Reading an antibody interface on protein adenylyltransferase, one mutant at a time

The target is protein adenylyltransferase, possibly a single domain of it: MPGLRHLLQEKREDILRIASRYGAGNVRVFGSVQRGEDTEGSDVDLLVDFEQGRSLLDQVGLIQDLEDLLGCRVDVITEAGLHWYIRDRVRKEAKAL
The starting antibody Fv, heavy chain (HC) and light chain (LC), each numbered sequentially from its first residue: VH: QVQLQQSGAELAKPGASVNLSCKASGYTSDLGKFHWVKQRPGQGLEWIGYIRRVSEFTSYNQQFKDKATLTADKSSSTAYMQLSRLTYEDSSVYYCARSERTYYNDYYGMDVWGTGTTVTVSS VL: DVLMTQIPLSLPVSLGDQASISCRSSQNLSKSFRKNQLEWYLQKPGQSPKLLIYKVSNRASGVPDRFSGSGSGTDFTLKISRVEAEDLGVYYCFQSTQPPYTFGSGTKLEIK

Computed backbone of the complex, before any changes:
């Protein structure tokens, strides 16, 4: 099935390599791309864990490099960054890249 | 005030490699990009690629992928470009330029340029 | 790859004239998530390029207000309201909307 999910699988190794350079691991996909509801202009939503000592600059750098790689808007968030109301839903929906 | 200091002119034979450097003096952010641009004598500008100094993420124009290799020294504000398997068509001025983006996604273009490094490929 | 086509290639003017330079992209730059990241550069004889305009219409620091940019999608324009001798050189448009980033072919602004 064509779509952003297919692109993520094509670029999987590059995504994980870039994430590692910023100290991010356990990369999971959620949101409209994971649900198969993505359209033209949809964001790619990624849930990650950062190593201790990493900062917002690592998160921003990761986002920017992934946007250059994928050619679309990317959002990167941690479990702690999720709003409490949606946190359990996102955890259940998110699937390892 | 940021300035980009490029390495000196290079004279090389066909088939050789040369290494060019571009050192920023003054402030550069961790999110900045160092671009490399080629200009043959009397010709226009060709974008080679960029490197993000801290992450070492690179993006290349496909036409230069087998010609140019971009690296950076994470501990200094220096970007490098190696040109390999030189031919006469590689004789050009090579510019480095930086662009900045903030973590709020503000964008300012390539606002600082080096003075260029002339590479001459001659038998 | 996005091809950037500039018109005209050479633009002779008299001092004080208005000048207009066009840049057309082979792909619609409004459709990328980084909409219309289009820049203009001036390269004076013997010098490095200098940023004039970023993101279509924003003047870089120190650029006189006689320079203005406009456009979106596939068609972009740089205007100089009153050409001065210091404006002579080659103007390049540049797209950084999507890799590989690409320059236009250049427009030489020259007197007479």
């Amino acid at each position: 099935m064509p779509g952003l999910r297919h692109l993520l699988q094509e670029k999987r190794e590059d995504i994980l390599r870039i994430a590692s350079r910023y100290g991010a691991g356990n990369v999971r996909v959620f949101g409209s791309v994971q649900r198969g509801e993505d359209t033209e202009g949809s964001d790619v939503d990624l849930l990650v864990d950062f190593e201790q000592g990493r900062s917002l600059l690592d998160q921003v750098g990761l986002i920017q490099d992934l946007e250059d790689l994928l050619g679309c808007r990317v959002d990167v968030i941690t479990e702690a960054g999720l709003h409490w109301y949606i946190r359990d839903r996102v955890r259940k929906e998110a699937k390892a890249l | 005030q940021v300035q980009l200091q490029q390495s000196g002119a290079e004279l090389a034979k066909p088939g050789a490699s040369v290494n060019l450097s571009c050192k920023a003096s003054g402030y550069t952010s961790d999110l900045g990009k160092f671009h490399w641009v080629k200009q043959r004598p009397g010709q226009g500008l060709e974008w080679i690629g960029y490197i993000r100094r801290v992450s070492e993420f690179t993006s290349y124009n496909q036409q230069f992928k087998d010609k140019a290799t971009l690296t950076a020294d994470k501990s200094s504000s220096t970007a490098y470009m190696q040109l390999s398997r030189l031919t006469y068509e590689d004789s050009s001025v090579y510019y480095c330029a930086r662009s900045e983006r903030t973590y709020y996604n503000d964008y300012y273009g390539m606002d600082v340029w080096g003075t260029g490094t002339t590479v001459t490929v001659s038998s | 790859d996005v091809l950037m086509t500039q018109i005209p290639l050479s633009l002779p003017v008299s001092l004080g004239d208005q000048a207009s330079i066009s840049c057309r992209s082979s792909q619609n730059l409004s459709k990328s998530f980084r909409k219309n990241q289009l820049e203009w550069y001036l390269q004076k004889p013997g010098q490095s390029p200098k940023l004039l305009i970023y993101k279509v219409s924003n003047r870089a620091s120190g650029v006189p207000d006689r320079f203005s940019g406009s456009g979106s999608g596939t068609d972009f324009t740089l205007k100089i309201s009153r050409v001065e001798a210091e404006d002579l050189g080659v103007y390049y448009c540049f797209q950084s909307t999507q890799p590989p980033y690409t320059f236009g072919s250049g427009t030489k602004l020259e007197i007479k």
All structures here are computer models, and every binding effect is a prediction scored from those models, not a measurement.

Q: The first mutant carries three substitutions: HC L31Y in CDR-H1, HC Y103D in CDR-H3 and LC F33Q in CDR-L1. How does it compare with the parent sequence?

A: It is expected to be a much weaker binder, so the parent sequence stays as it is. In the parent, HC L31 and HC Y103 both rest against the target's V60, while LC F33 covers E67, G71, C72 and R73 and its backbone hydrogen-bonds to R73. The mutant has no reliable modelled pose, so its new contacts can't be read. A likely reason is that polar or charged groups replace greasy contact surface, though the three substitutions can't be separated.

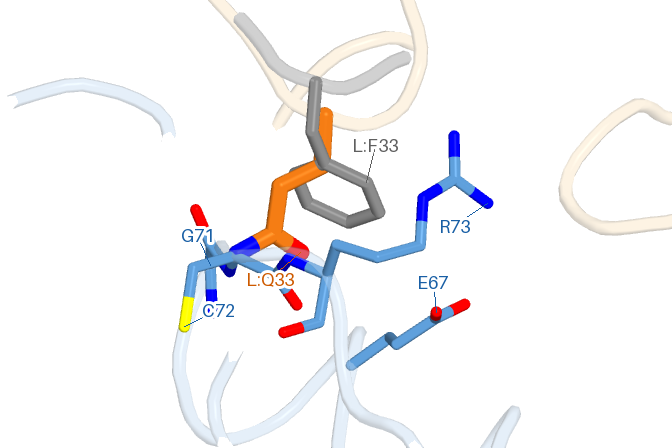
LC F33Q laid onto the earlier pose, with the old side chain in gray, the new one in orange and target residues E67, G71, C72 and R73 in blue. Each close-up shows one of several predicted models, with close polar atoms joined by dashes; a bond that most other predictions lack is treated as absent in the text.

Q: HC R101, in CDR-H3, lies against the target's Q64. What does R101F do?

A: It brings a clear predicted gain, and F101 joins the parent sequence. The phenylalanine still lies against Q64. Nearby, HC Y103 now reaches L57, HC Y50 touches D68 and HC R52 hydrogen-bonds to Y22, while the LC F33 backbone loses its bond to R73. R101 had no acidic partner in the model, so giving up its charge probably costs little.

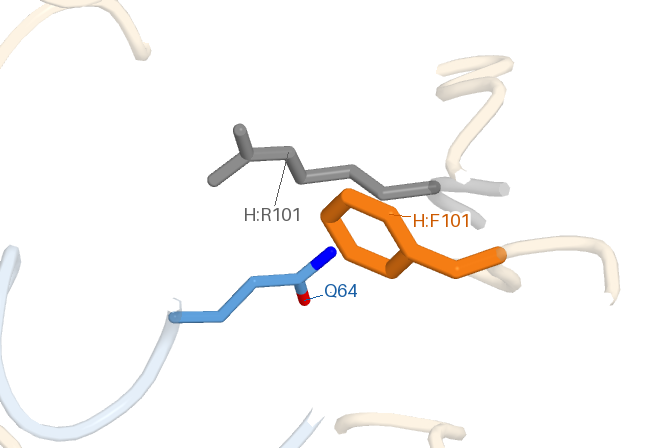
HC R101F beside target residue Q64.

Q: LC Y101, in CDR-L3, hydrogen-bonds to the target's D68. What happens with Y101R?

A: The mutant is expected to be a weaker binder, and Y101 is kept. R101 does form a salt bridge with D68, but HC K33 loses the one it had with the same aspartate. The two positive side chains probably compete for one acid, so the new bridge replaces an old one instead of adding to it.

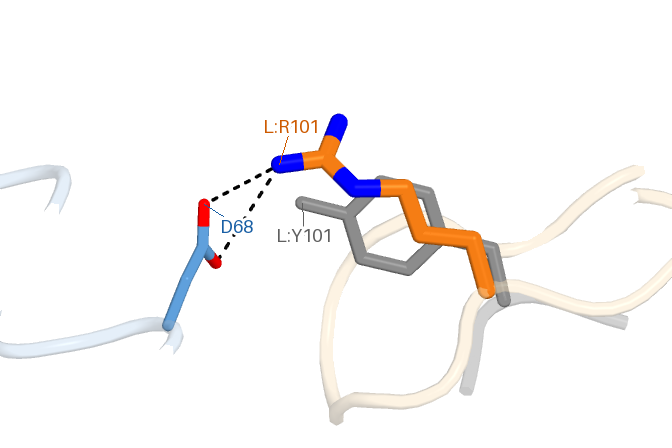
LC Y101R beside target residue D68.

Q: Two CDR-H1 and CDR-L1 positions change together: HC L31T and LC R34I. Is the pair tolerated?

A: No; a large predicted loss follows, and neither substitution is kept. In the parent, HC L31 sits on the target's L57 and V60. The side chain of LC R34 makes salt bridges with E67 and D68 and hydrogen-bonds to the backbone of Q64. No trustworthy pose exists for the mutant. Isoleucine carries no charge to pair with those acids, which probably hurts, but the share due to L31T is unknown.

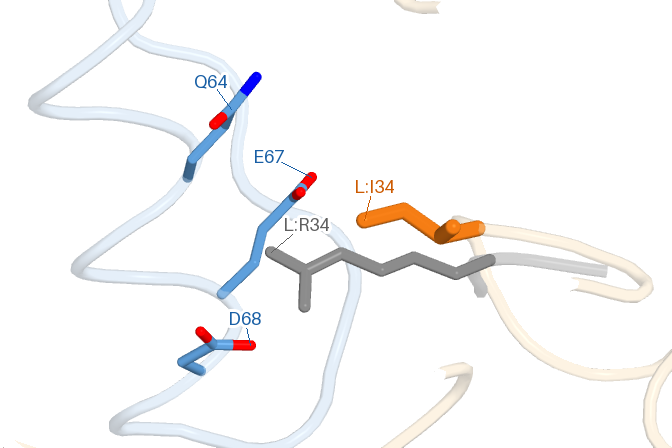
LC R34I laid onto the earlier pose, with target residues Q64, E67 and D68.

Q: HC F57Y, in CDR-H2, is combined with HC F101I in CDR-H3. Which way does binding move?

A: Hardly at all: the prediction is about level with the parent sequence, which stands. Y57 still covers the target's I18, D65 and D68, losing only L69, and I101 still rests on Q64. Tyrosine keeps the aromatic ring of phenylalanine and isoleucine stays hydrophobic, which probably explains the small effect.

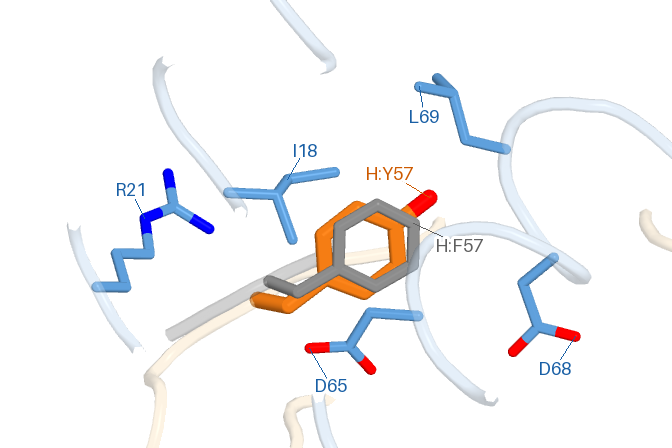
HC F57Y with target residues I18, R21, D65, D68 and L69.

Q: What if HC R52F, in CDR-H2, is paired with LC F33K, in CDR-L1?

A: This mutant is predicted to bind far more weakly, so the parent sequence is unchanged. HC R52 had been making a salt bridge with the target's D65 and hydrogen bonds to Y22 and Q64, and LC F33 had been covering E67, G71, C72 and R73. The model finds no dependable pose for the mutant. Lysine also brings positive charge towards R73, a plausible source of repulsion, but R52F alone could matter as well.

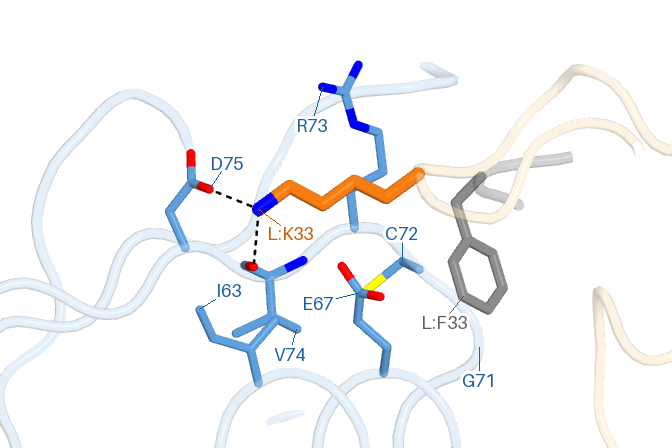
LC F33K with target residues I63, E67, G71, C72, R73, V74 and D75.

Q: Keep HC R52F, but make the light-chain substitution F33Y instead. Does the outcome differ?

A: The mutant is still expected to be a weaker binder than the parent sequence, though the loss is not as large as with lysine, and nothing is carried forward. Y33 keeps all the target contacts of F33 and adds hydrogen bonds, by its side chain to D68 and by its backbone to R73. F52, however, only touches G61 and D65. Losing the arginine's charge opposite D65 is the likelier cause.

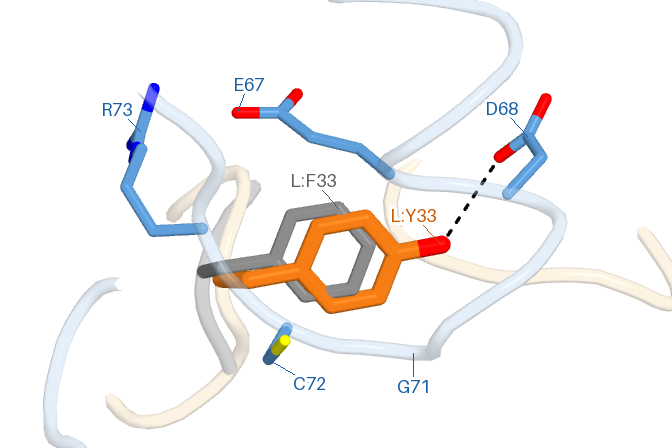
LC F33Y with target residues E67, D68, G71, C72 and R73.

Q: HC K33V, in CDR-H1, comes with HC F57W, in CDR-H2. What is the result?

A: A predicted loss, so both parent residues remain. K33 had a salt bridge with the target's D68, and F57 lay across I18, D65, D68 and L69. The mutant's pose is too uncertain to show what replaces them. Valine can't pair with an acid, which probably contributes; whether the larger tryptophan also harms binding isn't isolated.

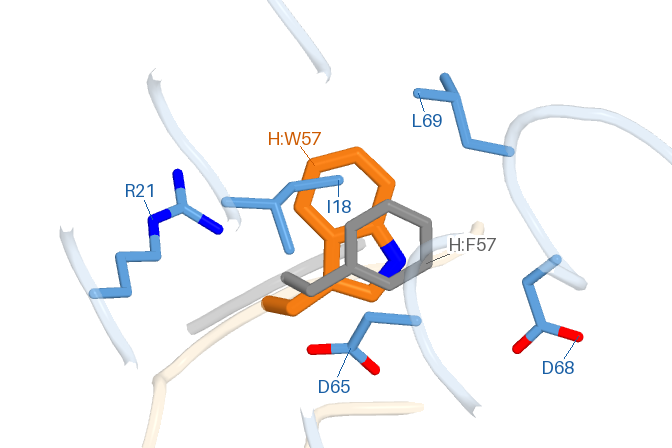
HC F57W with target residues I18, R21, D65, D68 and L69.

Q: Two CDR-H3 residues change at once, HC Y103K and HC N105S. How much does this matter?

A: Very little, by prediction; the mutant is level with the parent sequence, which is retained. That is surprising, because Y103 loses its contact with the target's L56 and L57, N105 loses its hydrogen bond to Q64, and HC L31 no longer touches L57. The only listed gain is HC E56 against R21. The contacts don't fully explain the result, but those lost may contribute little.

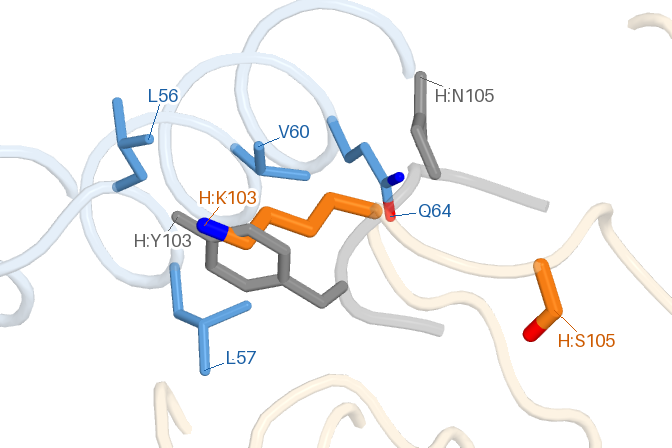
HC Y103K and HC N105S with target residues L56, L57, V60 and Q64.

Q: HC F57Y returns, now with HC F101H and LC P99K, the last of these in CDR-L3. Better or worse?

A: Neither: predicted binding is about the same, and the parent sequence holds. Y57 keeps the target's I18 and D65, H101 makes only slight contact with Q64, and K99 still touches D68, as P99 did. HC Y103 gains V60 and HC D30 gains L57, while HC S55 loses its hydrogen bond to D65. These small gains and losses may simply cancel.

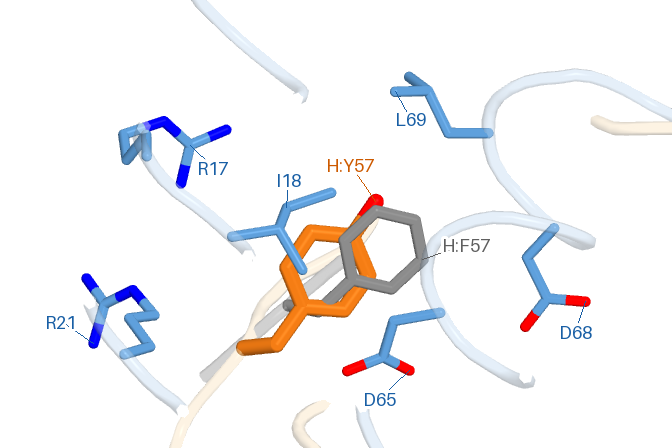
HC F57Y with target residues R17, I18, R21, D65, D68 and L69.

Q: What follows from HC N105M, in CDR-H3, together with LC R34Q, in CDR-L1?

A: The mutant is expected to be a weaker binder, and neither substitution is adopted. Q34 keeps a hydrogen bond to the target's D68, but the salt bridges to E67 and D68 are gone, as is the bond to the Q64 backbone. M105 exchanges a hydrogen bond to Q64 for faint contact with Q64 and E67. Glutamine is polar but uncharged, so it probably makes a poorer partner for the acids; the methionine's part is unresolved.

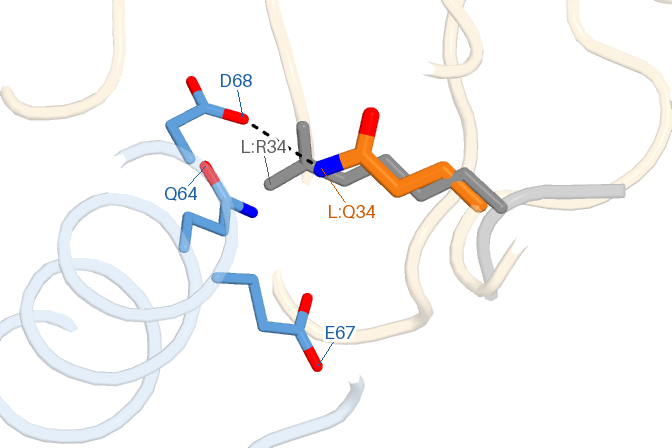
LC R34Q with target residues Q64, E67 and D68.

Q: Three substitutions arrive together: HC D30P in CDR-H1, HC V54L in CDR-H2 and LC P99L in CDR-L3. What do they do?

A: They give a clear predicted gain, and all three enter the parent sequence. D30 and V54 had no steady contact with the target; P30 now touches L57 and L54 touches Y22. L99 stays against D68, as P99 did. HC Y50 and LC Y101 each lose a contact with D68. Added hydrophobic surface at L57 and Y22 probably helps, but no single substitution can take the credit.

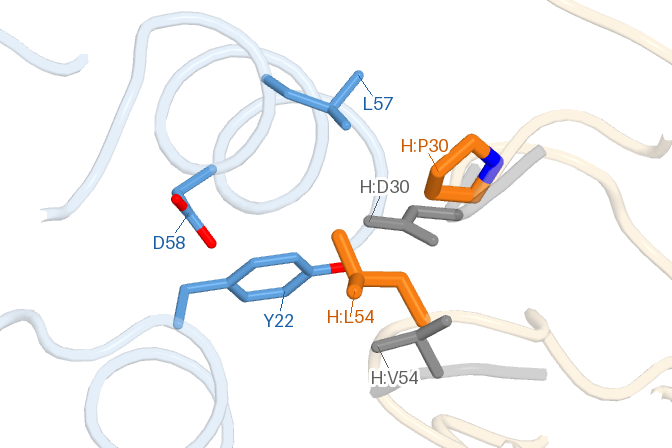
HC V54L and HC D30P with target residues Y22, L57 and D58.

Q: HC K33R, HC F57R and LC K31F are tried next. How does this mutant fare?

A: It has a large predicted loss, and the parent sequence is kept. K33 was paired with the target's D68, F57 covered I18 and D65, and LC K31 had no steady contact. The mutant lacks a confident pose. Arginine at 57 gives up an aromatic surface, a likely part of the problem, but the substitutions aren't separated.

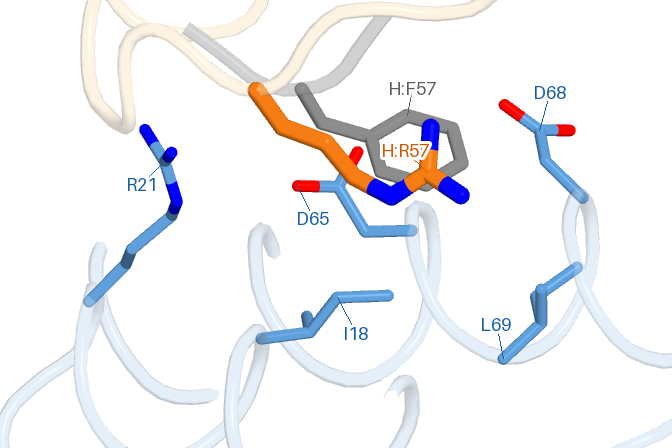
HC F57R with target residues I18, R21, D65, D68 and L69.

Q: HC L54Y, in CDR-H2, is joined by LC Y101D, in CDR-L3. Is this pair useful?

A: Yes, it is expected to be a stronger binder, and Y54 and D101 both join the parent sequence. Y54 keeps the contact with the target's Y22 and adds a hydrogen bond to D58. LC D101 has no steady contact, where Y101 had only brushed D68, and LC R34 loses its bond to the Q64 backbone. Tyrosine offers both a ring and a polar group, which probably suits this spot, though the pair was not split.

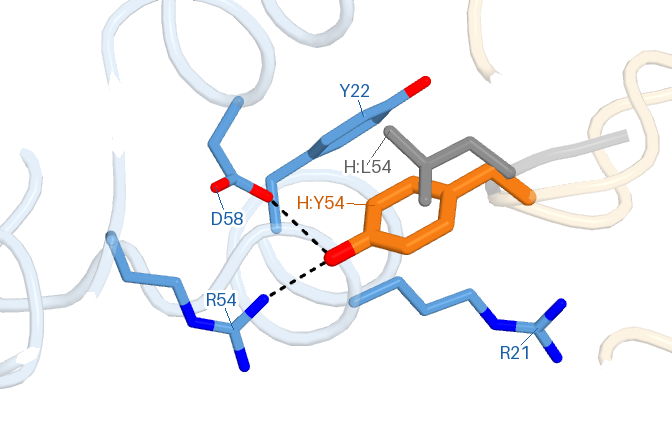
HC L54Y with target residues R21, Y22, R54 and D58.

Q: What does the combination of HC K33R, HC Y54L and HC F57R do?

A: Predicted binding falls sharply, and none of the three is retained. R33 has no steady contact, so the salt bridge to the target's D68 is lost. L54 keeps Y22 but not the hydrogen bond to D58, and R57 touches I18 and D65 but no longer D68 or L69. HC E56 also loses its salt bridge with R21. The loss of several good contacts at once probably explains the size of the drop.

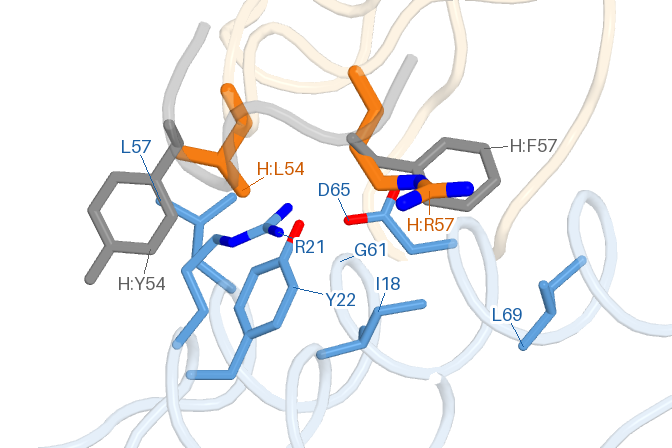
HC F57R and HC Y54L with target residues I18, R21, Y22, L57, G61, D65 and L69.

Q: LC F33Y is now tested alone. What does the extra hydroxyl change?

A: Almost nothing in predicted binding, so F33 stays. Y33 covers the same target residues, E67, G71, C72 and R73, and hydrogen-bonds to D68. Against that, the backbone bond to R73 disappears, HC R52 loses its salt bridge with D68, and HC K74 comes near the like-charged R21. The gain and the losses probably offset each other.

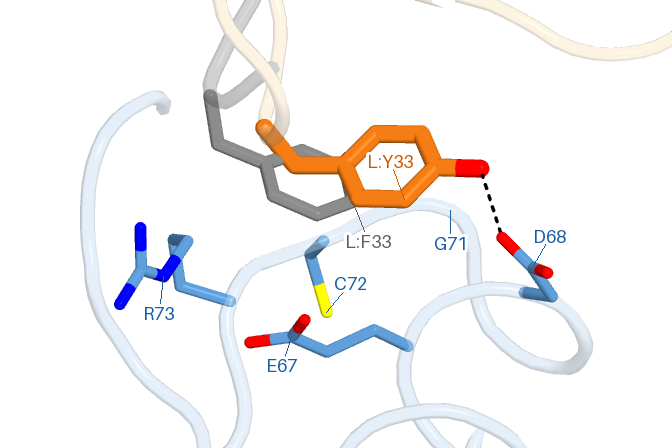
LC F33Y with target residues E67, D68, G71, C72 and R73.

Q: HC F57R is paired with LC T97L, in CDR-L3. Does arginine do better in this setting?

A: No, the mutant is expected to be a much weaker binder, and the parent sequence is unchanged. F57 lay across the target's I18, D65, D68 and L69, whereas T97 had no steady contact. No confident pose shows the replacements. Loss of the aromatic side chain is the likelier cause, though T97L isn't ruled out.

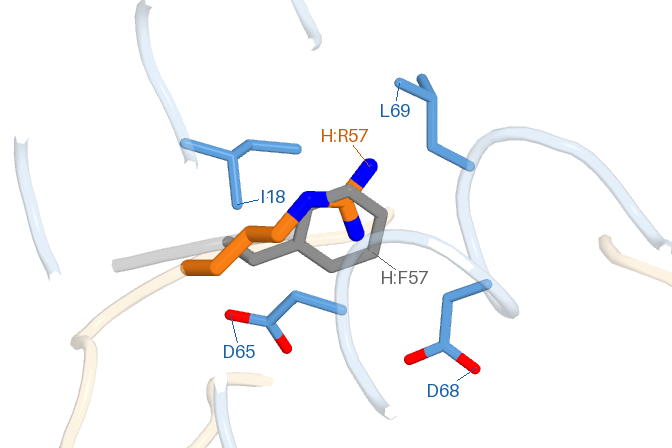
HC F57R with target residues I18, D65, D68 and L69.

The best design overall is therefore the parent sequence carrying HC D30P, V54Y and R101F with LC P99L and Y101D. It is predicted to bind far more strongly than the starting antibody, from a model of moderate confidence: VH: QVQLQQSGAELAKPGASVNLSCKASGYTSPLGKFHWVKQRPGQGLEWIGYIRRYSEFTSYNQQFKDKATLTADKSSSTAYMQLSRLTYEDSSVYYCARSEFTYYNDYYGMDVWGTGTTVTVSS VL: DVLMTQIPLSLPVSLGDQASISCRSSQNLSKSFRKNQLEWYLQKPGQSPKLLIYKVSNRASGVPDRFSGSGSGTDFTLKISRVEAEDLGVYYCFQSTQLPDTFGSGTKLEIK

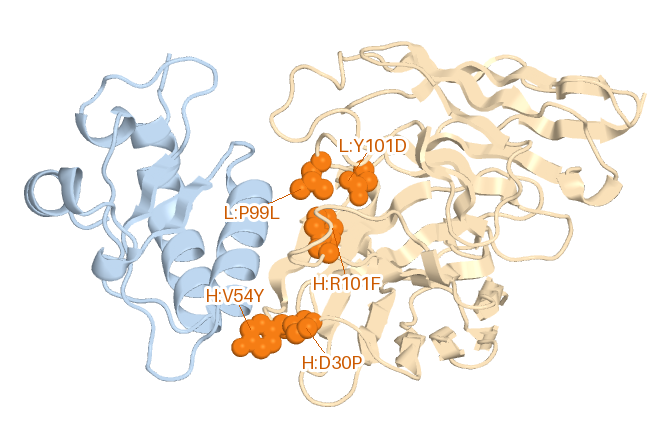
The whole final complex, target in pale blue and binder in pale orange, with side chains that differ from the start shown as orange spheres.

What does this target want from a binder? The predictions favor positive charge facing its acidic helix: HC R52 towards D65 and D68, HC K33 towards D68, and LC R34 towards D68 and, in some models, E67. Uncharged replacements at all three appear only in mutants predicted to be weaker, always alongside another substitution. More positive charge is not automatically better, as LC Y101R suggests.

They also favor an aromatic residue at HC 57, over I18, D65, D68 and L69. Phenylalanine and tyrosine look interchangeable, tryptophan is unresolved, and arginine is best avoided, since it accompanies a large predicted loss every time. At LC 33, phenylalanine or tyrosine suits the surface from E67 to R73, while glutamine and lysine appear only in much weaker predicted mutants. HC L31, against L57, V60 and G61, is best left hydrophobic, though its replacements were never tested alone.

At HC 54, tyrosine is favored for reaching both Y22 and D58. HC 101, beside Q64, gains from phenylalanine over arginine and seems to tolerate isoleucine or histidine. HC 103 and HC 105 look more forgiving, since losing both sets of contacts together costs little by prediction.